Mutations in a minibinder against a DUF2158 domain-containing protein

Target, a DUF2158 domain-containing protein from Pseudomonadota: MNSSNLSTTDNTRPTAAFMRPGDRAKARVTGGVEFRAGDGPMIRIEPDYALELERAEMSMVVSWQEEGHPMNAAVPLVQFEEFVADGRIVIDA

Starting minibinder, 77 residues: PSEREREAIEAILREIITLMKIMMPKGGIDPAYIPILGTLEMLARMLGLSEEIIEGLKEVARELLEIYKERVRRARQ

This is the structural model for those sequences.
């Protein structure tokens, strides 16, 4: 038996809801995202950036690199989940 | 404070503690927060907040001090 296929029929995508505080994951930006960190300037992450995620209690810390410069931002969890639901961020399984 | 108010304060402080633990190795936390964390610990004790919160504030302050000491050591080179 040499023609086994991996079943990939699950339509459920990973969401931040399965991450507990302290959990880490990887993701990628598929449709650019913008958000504001507090009173600061708007932050935009362009498509195709790889993200590293670390779950806080009420936010997701996202980390990426721009031209070799490390970038970090804490995104309110509600807003982060909207990006995932819209397909603009895809969390790796 | 009421039980509801205490719970809200603890949730906010837990988020802050967790964020600081995540962000400190990334270089995003100003060492000026060390004395502020000491004041927060004192206030948390006065409010009767849980030992989890009090110990978290102490741990973050301790870690931040170590990061600051390392930065000062490197700056002398």
């Amino acid at each position: 038996m040499n023609s086994s296929n991996l079943s990939t029929t699950d339509n459920t995508r990973p969401t931040a809801a399965f991450m507990r505080p302290g959990d880490r994951a990887k993701a990628r930006v598929t449709g650019g995202v913008e958000f504001r960190a507090g009173d600061g300037p708007m932050i935009r992450i362009e498509p195709d950036y790889a993200l590293e995620l670390e779950r806080a209690e009420m936010s997701m810390v996202v980390s990426w690199q721009e031209e070799g410069h490390p970038m970090n931002a804490a995104v309110p969890l509600v807003q982060f989940e909207e990006f995932v639901a819209d397909g603009r961020i895809v969390i790796d399984a | 404070p009421s039980e509801r108010e205490r719970e809200a304060i603890e949730a906010i402080l837990r988020e802050i503690i967790t964020l600081m633990k995540i962000m400190m190795p990334k270089g995003g936390i100003d060492p000026a927060y060390i004395p502020i964390l000491g004041t927060l610990e004192m206030l948390a004790r006065m409010l009767g907040l849980s030992e989890e919160i009090i110990e978290g504030l102490k741990e973050v302050a301790r870690e931040l001090l170590e990061i600051y000491k390392e930065r000062v050591r490197r700056a002398r080179q």

The starting site comprised target strand residues and the A56–M58 loop, all contacted by binder helix 1. Binder E15 hydrogen-bonded to target S59 and the backbone of E57 and M58. Nearby, binder R14 lay against target E57, and binder T18 and L19 against target A56. Binder I22, M23 and K26 together covered target E54, A56, V61, S63 and N72. All structures were modeled, and every binding outcome was a prediction drawn from them, not a measurement.

1. I12->V was predicted to be harmless, but no improvement. Binder I12, in helix 1, had only grazed target M58, and the shorter valine made no lasting contact, so there was apparently little to lose. The starting sequence remained the working design.

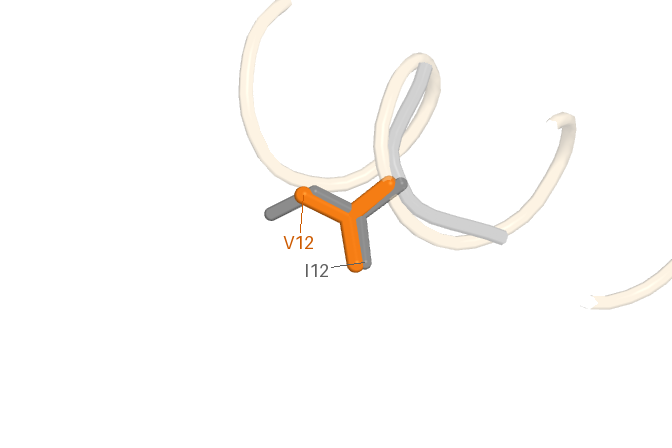
I12->V, with the old side chain gray and the new one orange; target residues, blue in close-ups, were too distant to draw. Here and below, any dashes link polar atoms that lie close in one sampled model; the text counts only contacts that most of the models share.

2. I22->W/K26->Y was expected to reduce affinity sharply, and the mutant could not be placed reliably. Binder I22 had rested on target E54, A56 and V61, while binder K26 hydrogen-bonded to target S63 and touched N72. Two aromatic rings may have been too bulky against these strands.

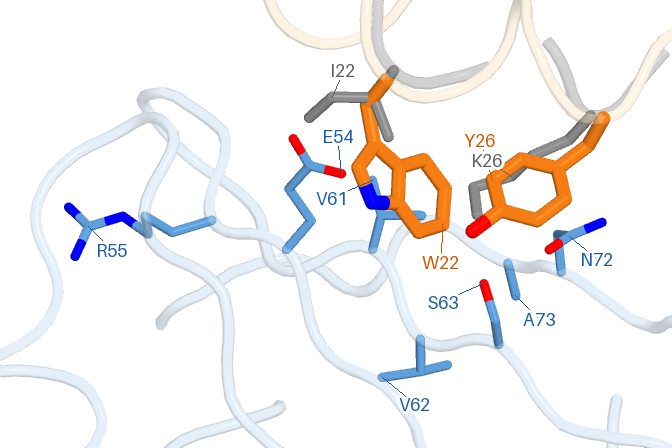
I22->W/K26->Y laid onto the earlier pose, near target E54, V61, S63 and N72.

3. I22->V/K26->R was computed to be strongly unfavorable. Although hydrophobicity and positive charge were conserved, no dependable pose emerged. Valine may have fallen short of target V61, or arginine may have fitted poorly beside target S63; the pair could not distinguish these possibilities.

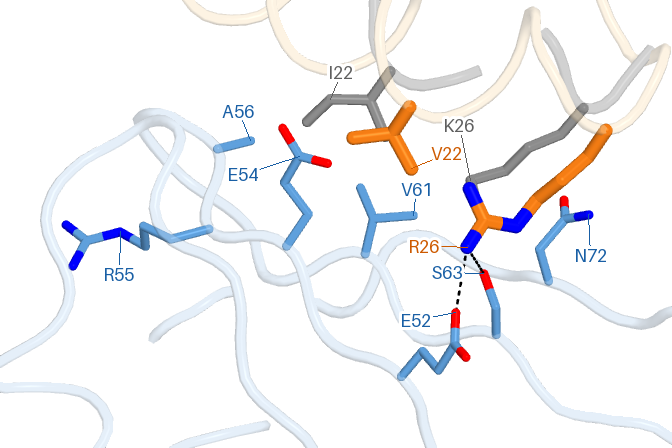
I22->V/K26->R beside target E54, A56, V61, S63 and N72.

4. The E15->Y/L19->Y/K26->Y mutant was expected to be a much weaker binder, and its placement was uncertain. Tyrosines replaced the carboxylate bonded to target E57–S59, the leucine against target A56 and the lysine bonded to target S63. Lost hydrogen bonds and added bulk could both have contributed.

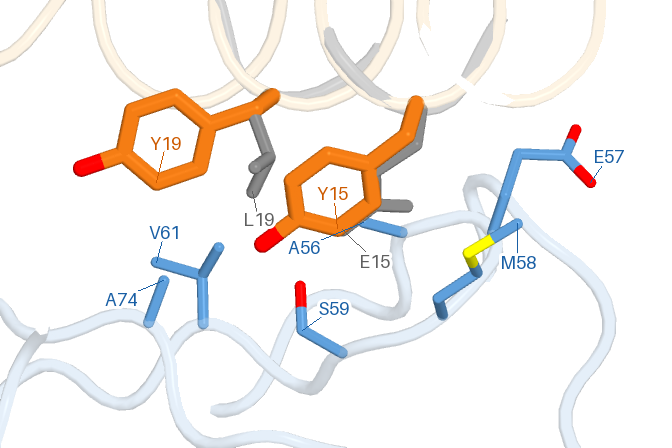
E15->Y/L19->Y overlaid on the earlier pose, with target A56–S59, V61 and A74.

5. For M23->Q, the predicted effect was negative. Binder M23 had lain against target V61 and N72, and the mutant had no well-defined binding mode. With helix 1 supplying the interface almost alone, a more polar side chain may have cost needed hydrophobic contact.

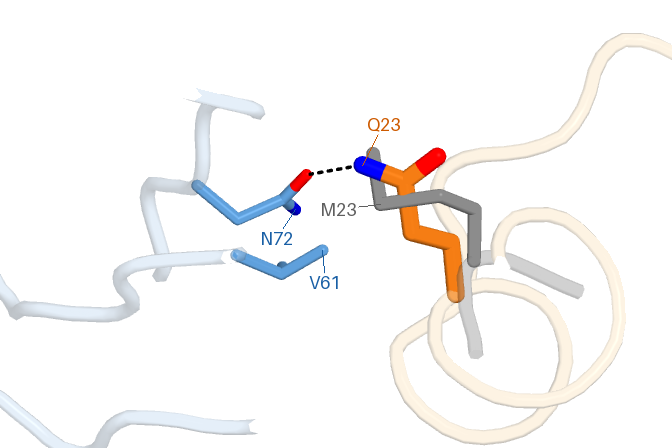
M23->Q next to target V61 and N72.

6. E15->L was predicted to be very harmful and gave no convincing complex. A carboxylate can accept hydrogen bonds from backbone amides and a serine hydroxyl, whereas a leucine side chain cannot. Losing the bonds to target E57, M58 and S59 probably removed an anchor.

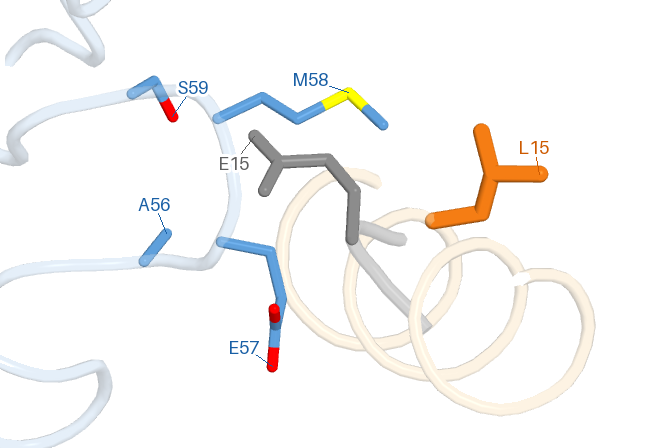
E15->L laid onto the earlier pose, beside target A56–S59.

7. P31->R/T39->V was expected to enhance affinity and became the working design. Neither helix 2 position had made steady contact before. Now binder V39 sat on target A74 and P76, a nonpolar patch that plausibly preferred a methyl to threonine's hydroxyl, while binder R31 brushed target M71. Neither mutation was tested alone. The pose also shifted: binder M23 reached target A73, binder M42 reached target P76, and binder K26 gained a backbone hydrogen bond with target N72. Binder R14 left target E57, and binder L19 and I22 left target A56.

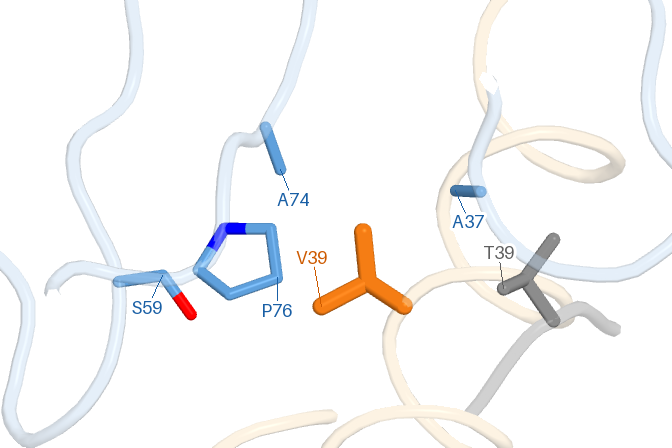
T39->V, with the old binder laid onto the new pose, near target A37, S59, A74 and P76.

8. P35->N was computed to be highly favorable and was carried forward. In helix 2, proline had only skimmed target A37 and I43. Asparagine lay against target A74 and hydrogen-bonded to its backbone. Pairing an amide with this strand apparently outweighed the loss of contacts between binder K26 and target N72, and between binder M46 and target V78.

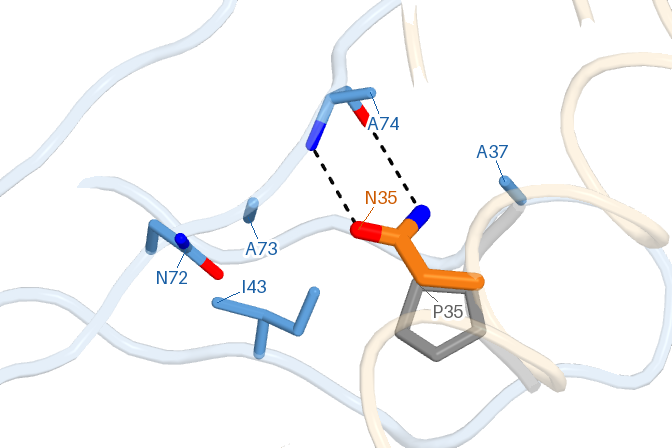
P35->N among target A37, I43 and N72–A74.

9. M23->Q/K26->G/M42->D was predicted to be helpful, and all three mutations entered the working design. Binder Q23 kept methionine's contacts with target V61 and N72, including a backbone hydrogen bond, gave up target A73 and A74, and added another bond to N72. Binder position 26 touched the target only lightly before and after. Binder D42 stayed on target A37 but traded target P76 for a hydrogen bond to the backbone of target G38. Elsewhere, binder G38 and target G38 bonded backbone to backbone, binder N35 met target A73, binder L47 met target M58, and binder V39 left target P76. Since M23->Q alone had been unfavorable, either the shifted pose suited glutamine or the other mutations compensated.

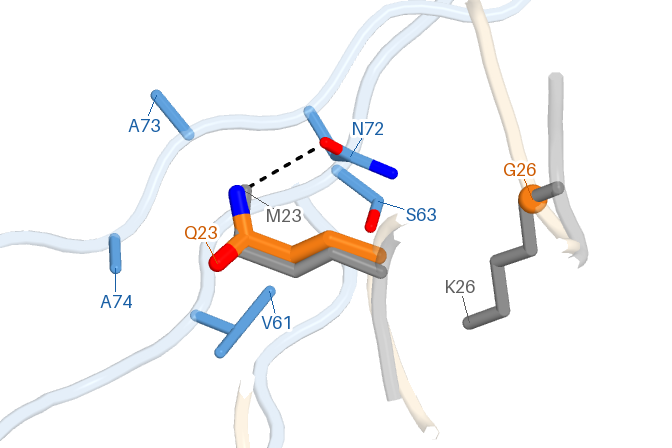
M23->Q/K26->G beside target V61, S63 and N72–A74.

10. E15->G was expected to reduce affinity greatly. Binder E15 had been bonding to the backbone of target E57, M58 and S59, and to the serine side chain. Glycine offered nothing in its place and may also have loosened helix 1; no reliable pose remained.

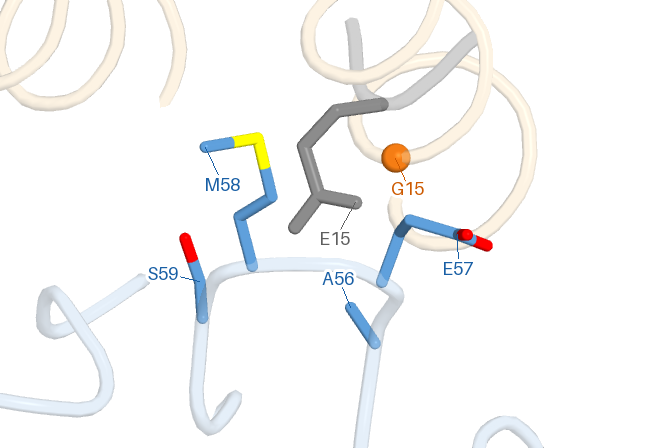
E15->G next to target A56–S59.

11. The predicted effect of L47->F was neutral, so leucine was retained. Both side chains reached from helix 2 to target M58, suggesting that this flexible, nonpolar partner accommodated a ring without benefiting from it.

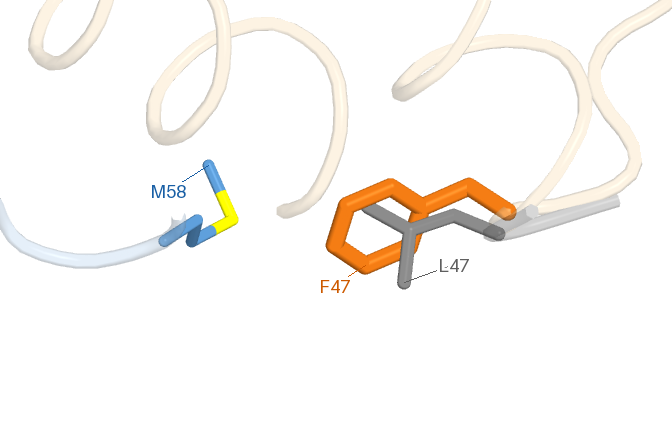
L47->F beside target M58.

12. E15->Y/Q23->T was computed to be very unfavorable, with no trustworthy placement. Tyrosine removed the carboxylate that held target E57–S59, and threonine may have been too short to reproduce glutamine's side-chain bond to target N72. The single mutants at binder position 15 suggested that losing glutamate could have sufficed.

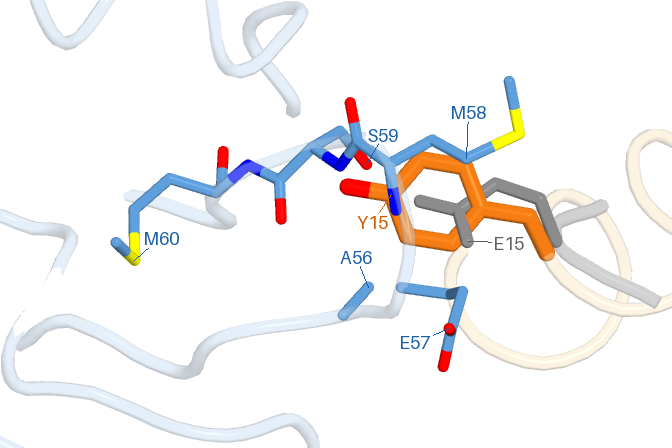
E15->Y overlaid on the earlier pose, with target A56–M60.

13. Q23->F/M24->E/G38->S was expected to give a far weaker binder. Binder F23 spread over target V61 and N72–A74 but lost both hydrogen bonds to N72. Binder position 24 remained off the interface. Binder S38 touched target A37 and G38, replacing the bond between the two backbones with one from its side chain. Binder T18, N35 and V39 gained packing, while binder R31 and D42 lost some. The added contact apparently did not replace the original hydrogen bonds, although E24 might also have disturbed the binder's fold.

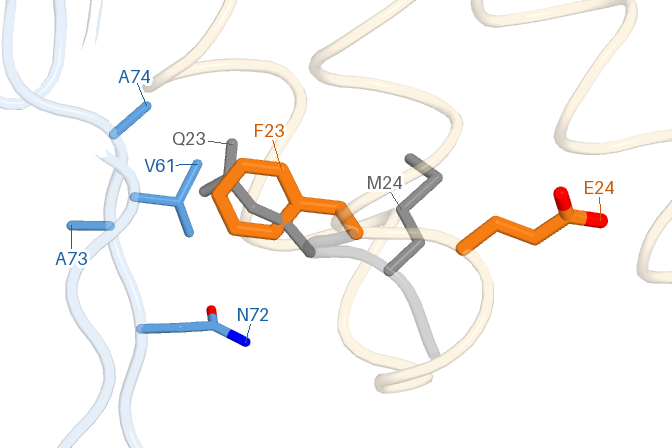
Q23->F/M24->E with target V61 and N72–A74.

14. For I22->Y/G38->L, the predicted effect was strongly negative, and the complex was poorly defined. Binder I22 had fitted against target E54 and V61, and binder G38 had bonded directly to the backbone of target G38. Either larger side chain could have held its helix away from the target.

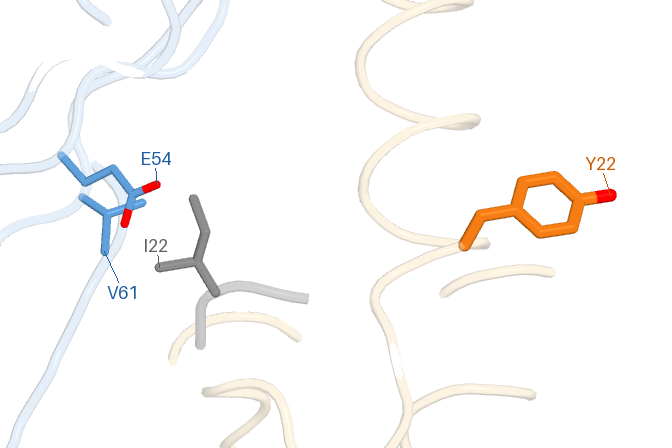
I22->Y laid onto the earlier pose, near target E54 and V61.

15. G27->I was predicted to be harmful. This binder loop glycine had just grazed target P70 and N72. Isoleucine made fuller contact, with target M71 and N72, while binder D42 lost its packing against target A37. The contacts did not clearly explain the result; perhaps the loop needed glycine's flexibility.

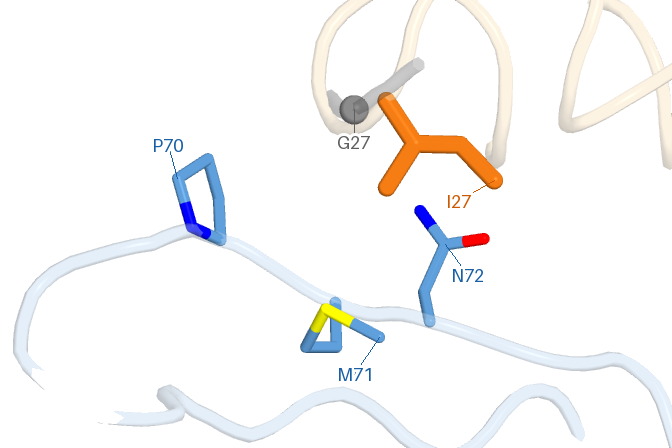
G27->I beside target P70, M71 and N72.

16. Q23->E/L43->Q was expected to reduce affinity severely and yielded no credible pose. Glutamate would have put a charge by target V61 and removed a hydrogen-bond donor beside target N72. Glutamine replaced a helix 2 leucine that had rested on nonpolar target M58 and P76. Either mismatch could have been responsible.

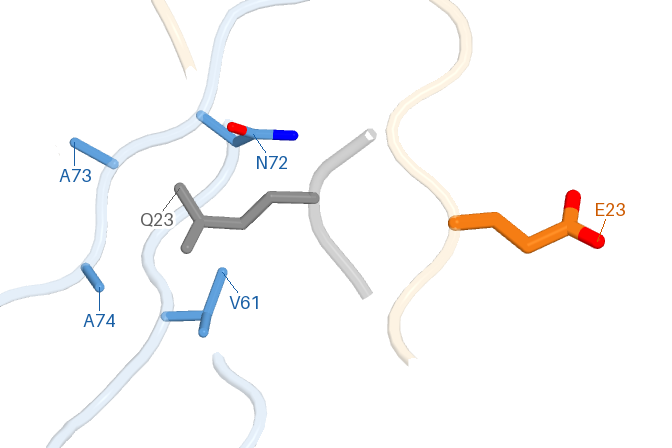
Q23->E overlaid on the earlier pose, with target V61 and N72–A74.

17. D42->W was computed to be highly unfavorable. Tryptophan kept contact with target A37 and reached target P76 and V78, and binder N35 regained packing on target A74. However, the side-chain hydrogen bond to the backbone of target G38 disappeared. A compact polar group seemed to suit this loop better than a large ring.

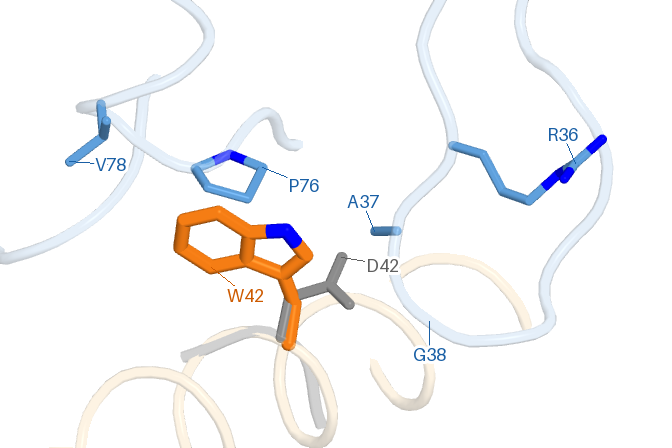
D42->W among target R36, A37, G38, P76 and V78.

The best design was mutant 9, which carried M23->Q/K26->G/P31->R/P35->N/T39->V/M42->D relative to the start. It was expected to be a much stronger binder, and its interface was modeled with confidence.

Final design: PSEREREAIEAILREIITLMKIQMPGGGIDRAYINILGVLEDLARMLGLSEEIIEGLKEVARELLEIYKERVRRARQ

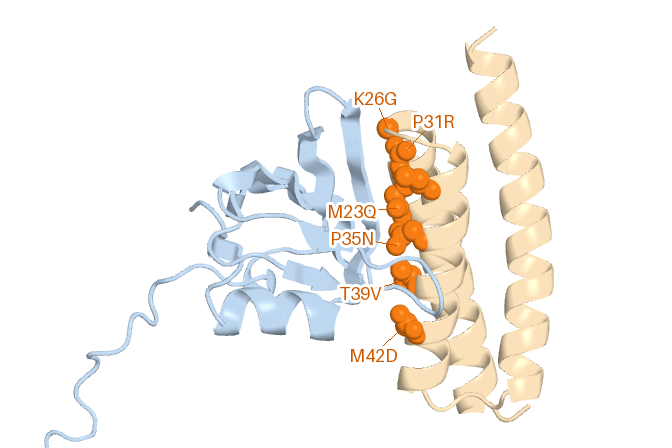
The final complex, with the target pale blue, the binder pale orange and side chains that differ from the start as orange spheres.

Overall, the predictions favored a binder that used two helices to hydrogen-bond to the target's backbone. On helix 1, they favored glutamate at position 15 against target E57–S59. Binder I22 covered target E54 and V61, and binder Q23 bonded to target N72, although glutamine was accepted only alongside other mutations in the shifted pose. On helix 2, they favored asparagine at 35 against target A74, with glycine at 38 and aspartate at 42 facing the target's A37–G38 loop. Nonpolar binder V39, L43, M46 and L47 covered target A74, P76 and M58. Binder E41 remained near the like-charged target D39, an untested possible repulsion.

The predictions tolerated valine at binder position 12 and phenylalanine at 47. They disfavored removing the carboxylate at 15, or placing isoleucine at 27 or tryptophan at 42. Replacements of binder I22, Q23, G38 and L43 also fared poorly, though only in combinations. Extra packing gained at the expense of the hydrogen bonds to target N72 or G38 came with weaker predicted binding.